Nanobody design against YhcF

The target is the GntR-family DNA-binding transcriptional regulator YhcF from Faecalicoccus, possibly just one domain of it: MNNPFSNERPIYLQIVDRIKVKIITKEYRPGDKLPSVREMASLMQVNPNTMQRAFSILESEELVRSHRTSGRYVDLDEEKIAKLRKDLAREQTTAFLGSMEQMGFTMDEILEELEKLREEK

Starting nanobody, numbered sequentially along the chain: QVQLVESGGGLVQAGGSLRLSCAASGFTKIFFAMAWYRQAPGKEREWVAAILTFTSKTRYADSVKGRFTISRDNAKNTVYLQMNSLKPEDTAVYYCNVLELRRGEFQPIYWGQGTQVTVSA

The two are predicted to dock like this:
Amino acid sequence: MNNPFSNERPIYLQIVDRIKVKIITKEYRPGDKLPSVREMASLMQVNPNTMQRAFSILESEELVRSHRTSGRYVDLDEEKIAKLRKDLAREQTTAFLGSMEQMGFTMDEILEELEKLREEK
Amino acid sequence: QVQLVESGGGLVQAGGSLRLSCAASGFTKIFFAMAWYRQAPGKEREWVAAILTFTSKTRYADSVKGRFTISRDNAKNTVYLQMNSLKPEDTAVYYCNVLELRRGEFQPIYWGQGTQVTVSA
């Protein structure tokens, strides 16, 4: 199965999060030109309208800038990237803990599992 | 390409047993937890059982405790659900999913297509 989208959140928001991660991991660097709406929609297997909405959100959050005839570019500095990294880490940690607690695991059990994962690394 | 494939469903009389399997193919990622869910017609999907990857701790929904057992293969890519003393109310499509530790996913849960379990009176 390809990297599927969850059916518990709007797909365009999941696309936004995936692009943010590509920025903080330097797959997309400041000043880079992003793939077109159609190219990205094909890569992510979504319709172009969904992809356009995701880009509009990235633009409204000032992570991406449109240039009228040239496309869209990553528009961030080091301070904004650091804040983006912190915000995403908090969101992902909260979602992870929520999923574990929903399955009935206690915090102590979660911490023990994380310790075992660390030992395997 | 990662795929989750449920199997082992079928038609069984009340009091009978079935063993469900969930296999991941094309998989190179570490699962933190694996779980079974079920969805009966006209009802919301409900959690059934979960197992942690490293500690092997398990949790069960109250409705299945003592009757169902979740386990996994030491090879790490297959989870099982042994269902004993089946009741008509266990009739549902059964889904496995995994909680994957992945960068860039806001909701890192995968769903398969499911396997039908039908328990006749």
């Amino acid at each position: 199965m390809n990297n599927p989208f969850s059916n518990e959140r709007p797909i365009y928001l999941q696309i936004v999060d995936r692009i943010k991660v590509k920025i903080i991991t330097k797959e997309y660097r400041p000043g880079d030109k992003l793939p077109s709406v159609r190219e990205m929609a094909s890569l992510m297997q979504v319709n172009p309208n969904t992809m356009q909405r995701a880009f509009s959100i990235l633009e409204s959050e000032e992570l991406v800038r449109s240039h009228r005839t040239s496309g869209r570019y990553v528009d961030l500095d080091e301070e904004k990237i650091a804040k983006l990294r912190k915000d995403l880490a908090r969101e992902q940690t909260t979602a992870f803990l929520g999923s574990m607690e929903q399955m009935g695991f206690t915090m102590d059990e979660i911490l023990e599992e994380l310790e075992k994962l660390r030992e395997e690394k | 390409q990662v795929q989750l494939v449920e199997s082992g469903g079928g038609l069984v009389q009340a009091g009978g047993s079935l063993r469900l399997s969930c296999a991941a193919s094309g998989f190179t990622k570490i699962f933190f937890a694996m779980a079974w869910y079920r969805q009966a017609p006209g009802k919301e999907r409900e959690w059934v059982a979960a197992i942690l990857t490293f500690t092997s701790k398990t949790r069960y929904a109250d409705s299945v405790k003592g009757r169902f057992t979740i386990s996994r293969d030491n090879a790490k890519n297959t989870v099982y659900l042994q269902m004993n003393s089946l009741k008509p109310e266990d009739t549902a499509v059964y889904y496995c999913n995994v909680l994957e530790l992945r960068r860039g996913e806001f909701q890192p849960i995968y769903w398969g297509q499911g396997t039908q379990v039908t328990v006749s009176a």

All structures and outcomes here are computed rather than measured, with each sequence change judged by how a structure predictor scores the interface.

1. Q: In the binder's CDR1, Phe32 lies against target Phe96, Met100, Glu113 and Leu114, while Tyr110 in CDR3 touches target Pro4. What does p.Phe32Leu/p.Tyr110Gly do to the starting design? A: It underperforms in silico, and the complex cannot be modelled reliably. Losing two aromatic rings probably removes useful nonpolar contact, though neither swap can be blamed individually.

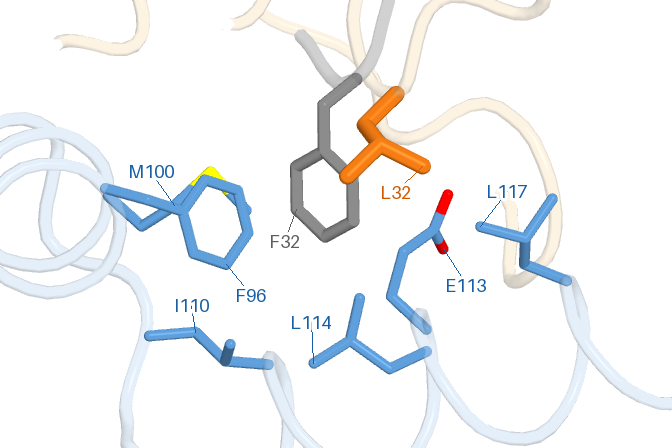
Close-up of p.Phe32Leu by target Phe96, Met100, Glu113 and Leu114, with the old side chain gray, the new one orange and target residues blue. Here and below, any dashes link polar atoms that lie close in one sampled model; the text follows the consensus of the predictions, so the two can differ.

2. Q: Binder Ala50 in CDR2 sits against target Met103 and Phe105. How does p.Ala50Tyr fare? A: It is far inferior to the starting design by the score, and no dependable binding arrangement emerges. A methyl group already reaches the target here, so there is probably no room for a tyrosine ring.

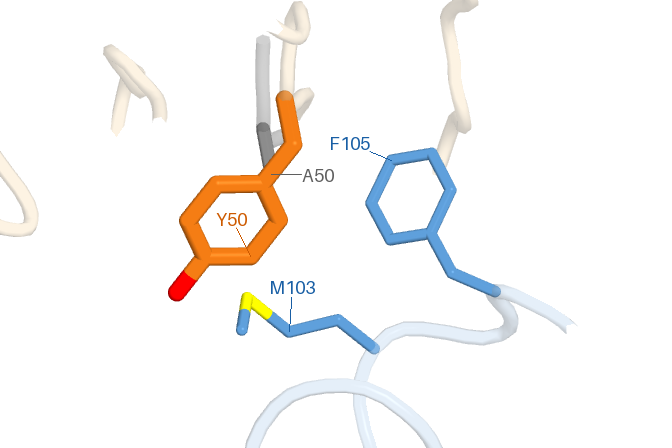
The p.Ala50Tyr swap with target Met103 and Phe105.

3. Q: Binder Phe106 in CDR3 touches target Asp17. What follows from p.Phe106Leu? A: The swap is expected to reduce affinity relative to the starting design. Leu106 contacts target Phe96 instead, suggesting that the loop sits differently. That contact looks chemically reasonable and does not itself explain the loss.

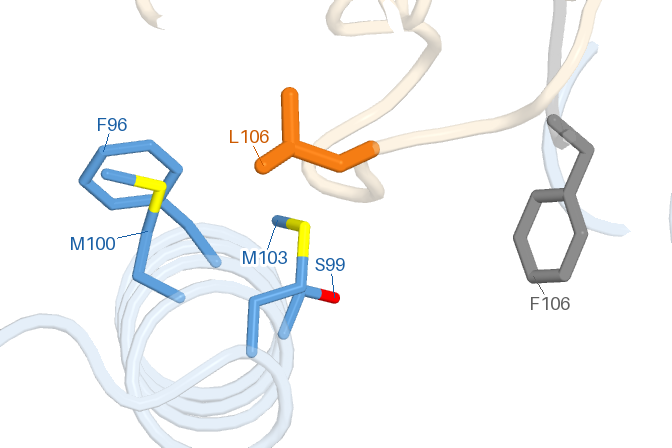
The p.Phe106Leu swap near target Phe96, Ser99, Met100 and Met103, with the old binder laid onto the new pose.

4. Q: Binder Arg103 in CDR3 only grazes target Val21. What is the effect of p.Arg103Ser? A: The score is essentially unchanged, and the starting design stays. Ser103 makes no lasting contact with the target, so the long, charged arginine seems to contribute little.

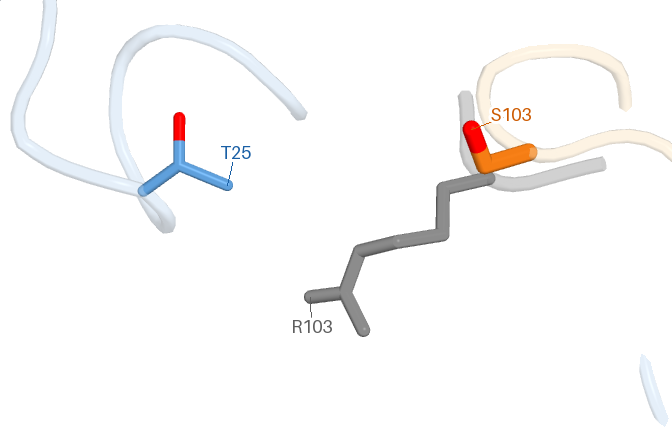
The p.Arg103Ser swap with target Thr25.

5. Q: Binder Gln107 in CDR3 has no consistent target contact. How does p.Gln107Pro compare? A: It outperforms the starting design in silico and becomes the best design so far. Pro107 rests against target Phe96. Binder Val2, Phe32 and Ala33 gain contacts with target Pro4, Leu117 and Met103, respectively, while binder Leu99 loses target Met100. Proline plausibly both stiffens the loop and offers a nonpolar ring to the target's phenylalanine.

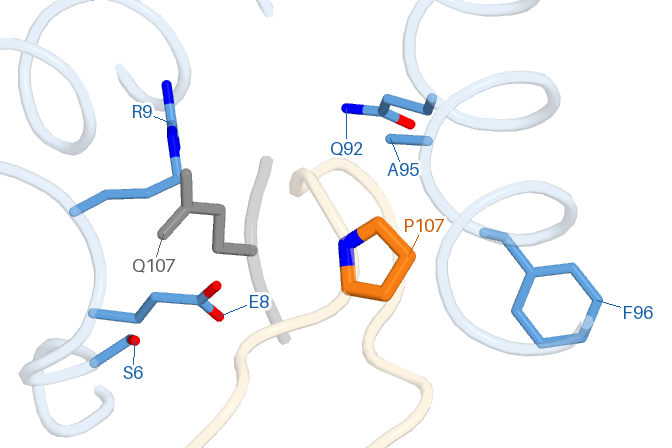
The p.Gln107Pro swap near target Gln92, Ala95 and Phe96.

6. Q: Binder Phe106 now touches target Arg9, Asp17, Glu91, Gln92 and Ala95. Binder Ile109, also in CDR3, contacts target Glu8 and makes a backbone hydrogen bond to target Ser6. What comes of p.Phe106Tyr/p.Ile109Leu? A: It is level with the best design so far by the score and is not kept. Both positions retain their contacts, and Tyr106 adds a hydrogen bond to target Glu91. That bond may only replace one made with water.

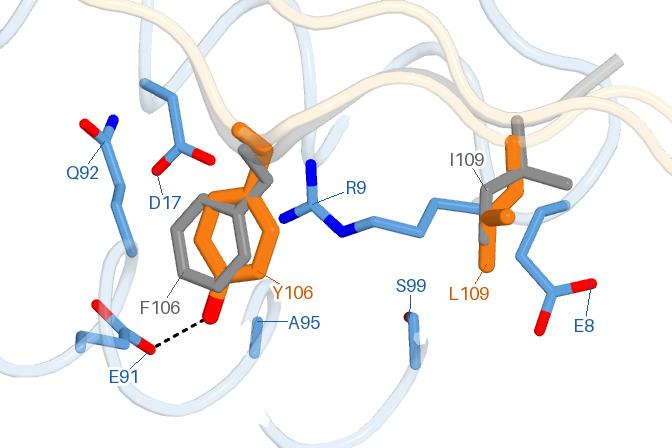
The p.Phe106Tyr/p.Ile109Leu swaps near target Glu8, Arg9, Asp17, Glu91 and Gln92.

7. Q: In CDR3, binder Leu99 meets target Phe96, and binder Tyr110 meets target Ser6. What does p.Leu99Pro/p.Tyr110Phe do? A: The pair is expected to reduce affinity. The binder shifts: Pro99 makes a backbone hydrogen bond to target Ser99 and touches Met100 and Met103, while Phe110 lies against target Asn2, Asn3 and Pro4. The contacts that binder Val2, Phe32 and Ala33 gained in trial 5 disappear. Proline may distort the loop's base, but its effect is not isolated.

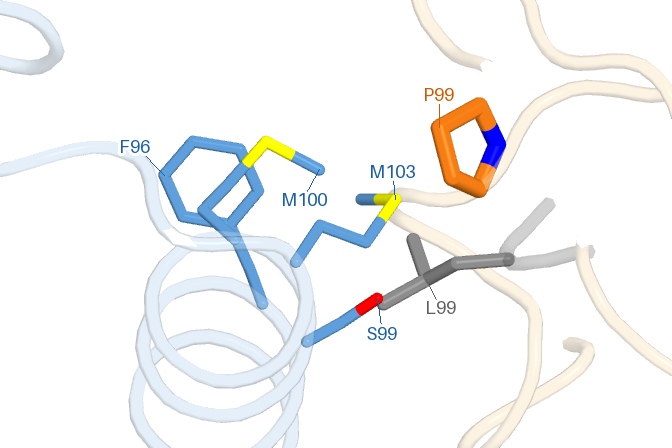
The p.Leu99Pro swap with target Phe96, Ser99, Met100 and Met103.

8. Q: Binder Gly104 in CDR3 makes a backbone hydrogen bond to target Gln92. How does p.Gly104Leu fare? A: It underperforms the best design so far in silico. Leu104 loses that bond and only brushes target Val21, Ile24, Thr25 and Gln92. Binder Phe106 also loses target Arg9, and binder Pro107 loses target Phe96. In this version of the loop, the added side chain seems to unsettle its neighbours.

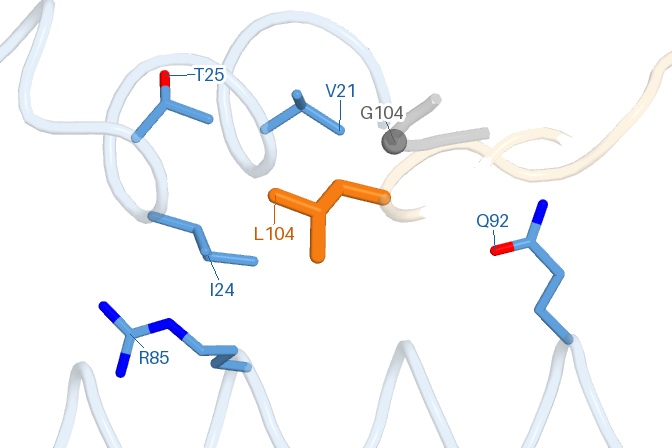
The p.Gly104Leu swap near target Val21, Ile24, Thr25 and Gln92.

9. Q: In CDR2, binder Thr53 and Phe54 make backbone hydrogen bonds to target Glu113, and Phe54 lies along target Glu113, Lys116, Leu117 and Glu120. Binder Pro108 in CDR3 grazes target Ser6. What results from p.Thr53Val/p.Phe54Leu/p.Pro108Gln? A: The variant is superior by the score, and all three swaps enter the best design so far. Val53 and Leu54 preserve the old contacts, while Gln108 brushes target Ser6 and Gln14. Binder Leu52, Leu101 and Glu105 gain target Glu109, Leu117 and Asn3, respectively. Binder Arg102 leaves target Asn3 and Pro4 and moves away from the like-charged Arg18. These adjustments may help, but no single swap can be credited.

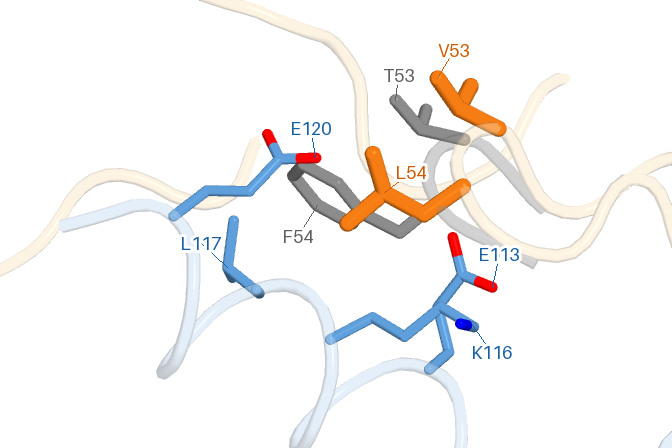
The p.Thr53Val/p.Phe54Leu swaps with target Glu113, Lys116, Leu117 and Glu120.

10. Q: Binder Phe32 contacts target Phe96, Met100, Glu113, Leu114 and Leu117. Binder Leu99 touches target Phe96, and binder Arg103 now touches target Lys121. What about p.Phe32Val/p.Leu99Phe/p.Arg103Trp? A: Together they are expected to reduce affinity. Val32 only skims target Phe96, Met100 and Glu113, Phe99 spreads over target Phe96, Ser99 and Met100, and Trp103 finds no steady partner. Valine may be too short to cover this hydrophobic patch, although the other swaps could share the blame.

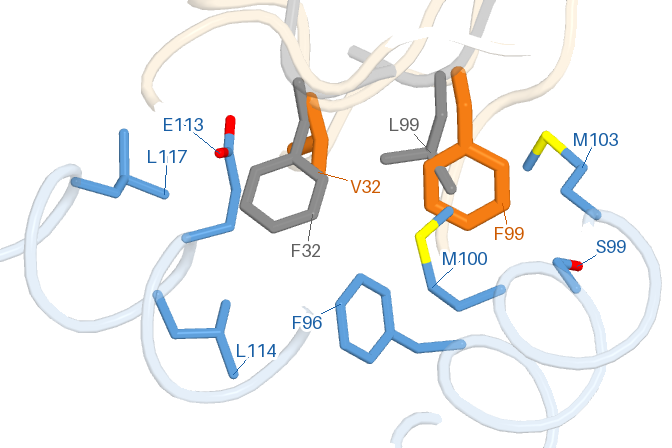
The p.Phe32Val/p.Leu99Phe swaps near target Phe96, Met100, Leu114 and Leu117.

11. Q: In CDR2, binder Leu52 touches target Phe105, Glu109 and Glu113. Binder Arg59 lies against target Gly104 and Phe105, hydrogen-bonds to the Gly104 backbone and forms a salt bridge with Glu109. How does p.Leu52Lys/p.Arg59Gln compare? A: It is far inferior to the best design so far by the score. Lys52 keeps the leucine's partners and forms its own salt bridge with target Glu109, but Gln59 makes only glancing contacts. The new bridge probably cannot repay both the arginine's lost bonds and the cost of placing a charge beside target Phe105.

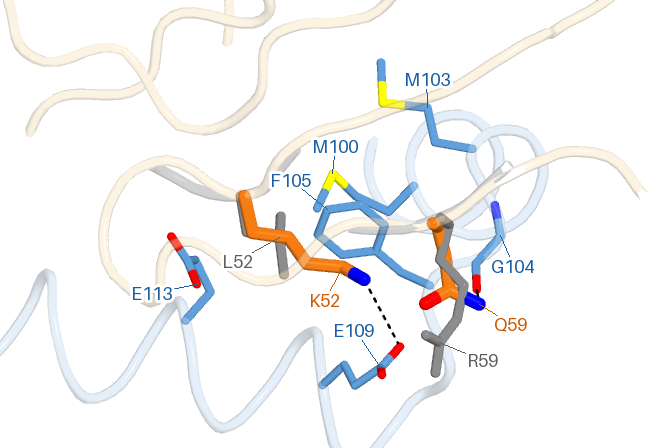
The p.Leu52Lys/p.Arg59Gln swaps near target Gly104, Phe105, Glu109 and Glu113.

12. Q: Binder Leu101 in CDR3 rests against target Phe96 and Leu117, and binder Arg103 touches target Lys121. What does p.Leu101Glu/p.Arg103Pro do? A: The variant underperforms in silico. Neither new residue holds a target contact, and binder Arg102 again comes near target Arg18. Glutamate is a poor match for two hydrophobic partners, a likely cause, though proline may also alter the loop.

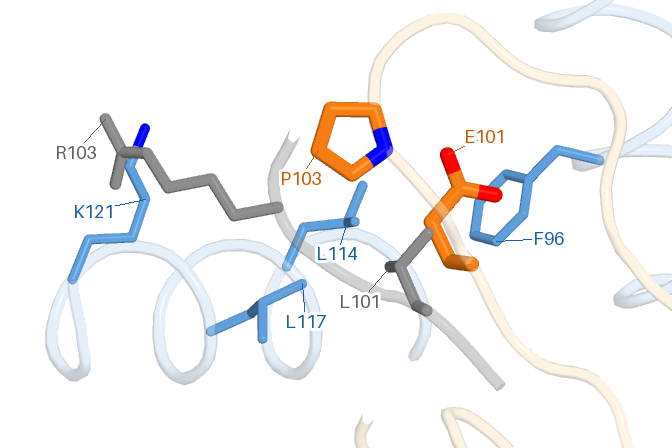
The p.Leu101Glu/p.Arg103Pro swaps with target Phe96, Leu114, Leu117 and Lys121.

13. Q: Binder Leu52 meets target Phe105, Glu109 and Glu113. Binder Leu54 bonds through its backbone to target Glu113 and lies along Glu113, Lys116, Leu117 and Glu120, while binder Tyr110 touches target Ser6. What follows from p.Leu52Trp/p.Leu54Ala/p.Tyr110Gln? A: The swaps are expected to reduce affinity greatly, and the prediction cannot place the binder with confidence. Tryptophan may crowd the interface while alanine leaves a gap, but the three effects cannot be separated.

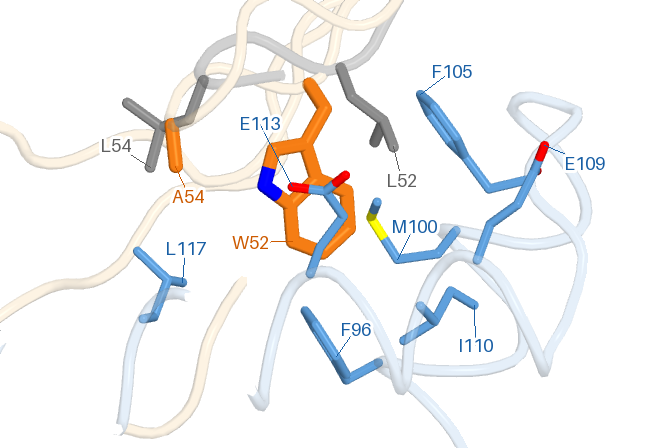
The p.Leu52Trp/p.Leu54Ala swaps near target Phe105, Glu109, Glu113 and Leu117.

14. Q: Binder Arg59 lies against target Gly104 and Phe105, with a hydrogen bond to the Gly104 backbone and a salt bridge to Glu109. How does p.Arg59Leu fare? A: It is inferior to the best design so far by the score. Leu59 still touches target Gly104 and Phe105 but makes neither polar interaction. This single swap suggests that arginine's charged tip matters, consistent with trial 11.

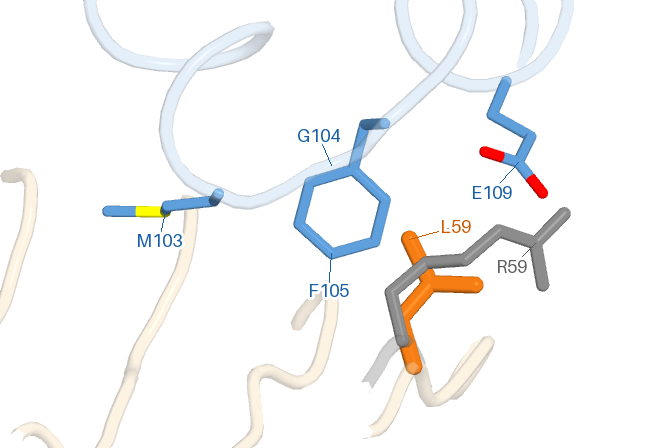
The p.Arg59Leu swap with target Met103, Gly104, Phe105 and Glu109.

15. Q: Binder Ala35 in CDR1 touches target Met103. What is the effect of p.Ala35Gly? A: Expected affinity stays about the same, and alanine is retained. Gly35 loses the contact, which probably matters little because other binder residues also surround this methionine.

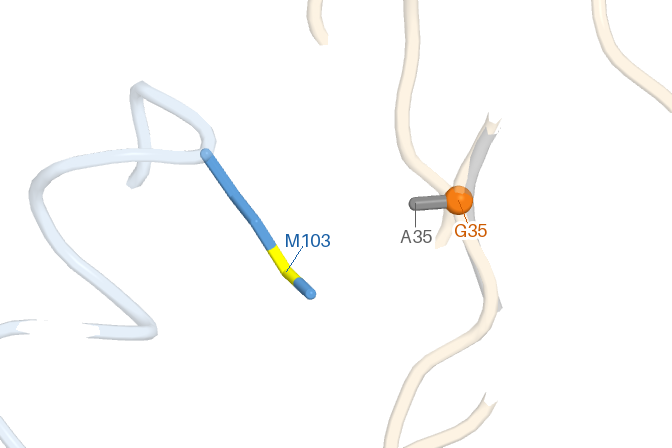
The p.Ala35Gly swap with target Met103.

16. Q: Binder Leu52 contacts target Phe105, Glu109 and Glu113, and binder Tyr110 contacts target Ser6. What comes of p.Leu52Ile/p.Tyr110Asn? A: The pair underperforms the best design so far in silico. Ile52 exchanges target Glu109 for Met100, and Asn110 hydrogen-bonds to the backbone of target Asn7. Binder Val53 loses its backbone bond to target Glu113, and binder Thr55 loses target Glu112. Isoleucine's branching near the backbone may displace CDR2, though either swap could be responsible.

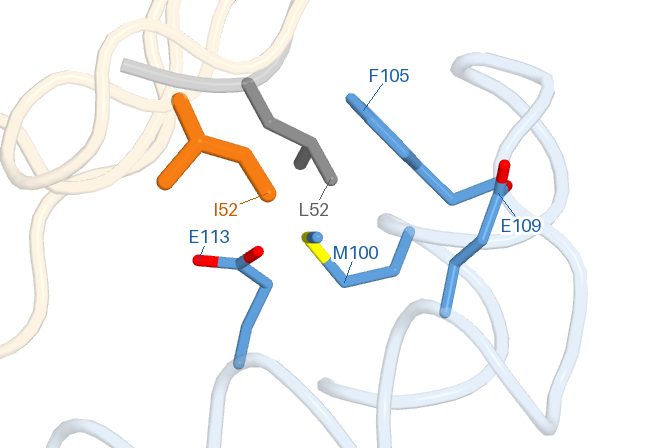
The p.Leu52Ile swap with target Met100, Phe105, Glu109 and Glu113.

17. Q: Binder Gly104 now lacks a consistent target contact, while binder Phe106 touches target Val21, Leu88 and Gln92. What does p.Gly104Leu/p.Phe106Gly do? A: It is expected to enhance affinity and becomes the best design so far. Leu104 brushes target Val21, Thr25 and Gln92, and Gly106 grazes Gln92. Binder Tyr37 gains target Gln102 and binder Arg102 regains target Asn3 and Pro4, while a few other contacts lapse. Unlike in trial 8, there is no hydrogen bond at position 104 to lose, and Gly106 may give the loop freedom to accommodate leucine. The light contacts of the new residues do not explain the gain.

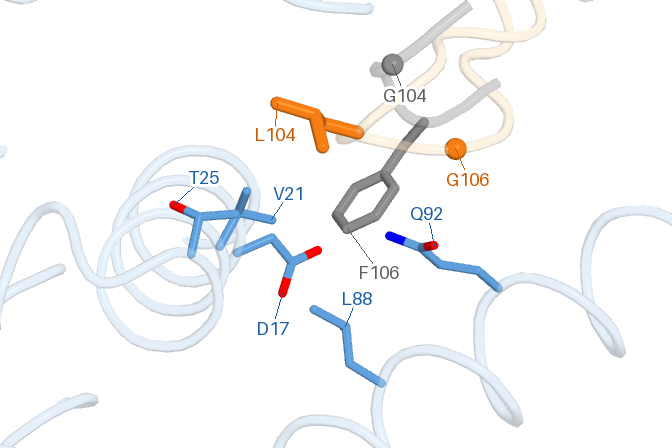
The p.Gly104Leu/p.Phe106Gly swaps with target Asp17, Val21, Thr25, Leu88 and Gln92.

The best design overall carries p.Thr53Val/p.Phe54Leu/p.Gly104Leu/p.Phe106Gly/p.Gln107Pro/p.Pro108Gln. It is far superior to the start by the score, and its interface is predicted with confidence.

Final sequence: QVQLVESGGGLVQAGGSLRLSCAASGFTKIFFAMAWYRQAPGKEREWVAAILVLTSKTRYADSVKGRFTISRDNAKNTVYLQMNSLKPEDTAVYYCNVLELRRLEGPQIYWGQGTQVTVSA

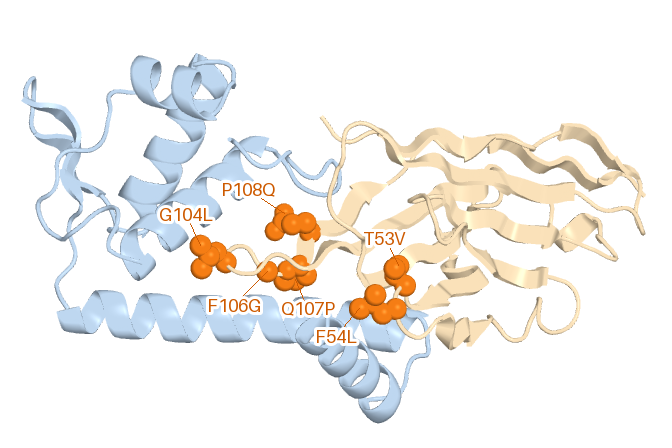
The whole final complex, with the target pale blue, the binder pale orange and side chains that differ from the start shown as orange spheres.

The predictions favor nonpolar cover for the target's Phe96, Met100, Met103, Phe105, Leu114 and Leu117. The binder supplies it through aromatic Phe32 and Trp47, small Ala50, leucines at 52, 99 and 101, and Pro107. Of these, Ala50 and Pro107 are supported by single swaps, while the rest rely on combined swaps or modelled contacts.

Beside that patch, they favor binder Arg59 pairing with target Glu109, and the backbone of binder residues 53 to 55 hydrogen-bonding to target Glu113, with leucine sufficient at 54. Binder Ile109 and Trp111 add backbone bonds to target Ser6 and Asn7. Binder positions 35 and 103 tolerate smaller residues, while 104 and 106 appear to depend on the surrounding loop.

The predictions argue against a bulky ring at binder position 50 and against removing the charge at 59. Less certainly, they disfavor shrinking Phe32, replacing Leu52 or putting a charge at 101.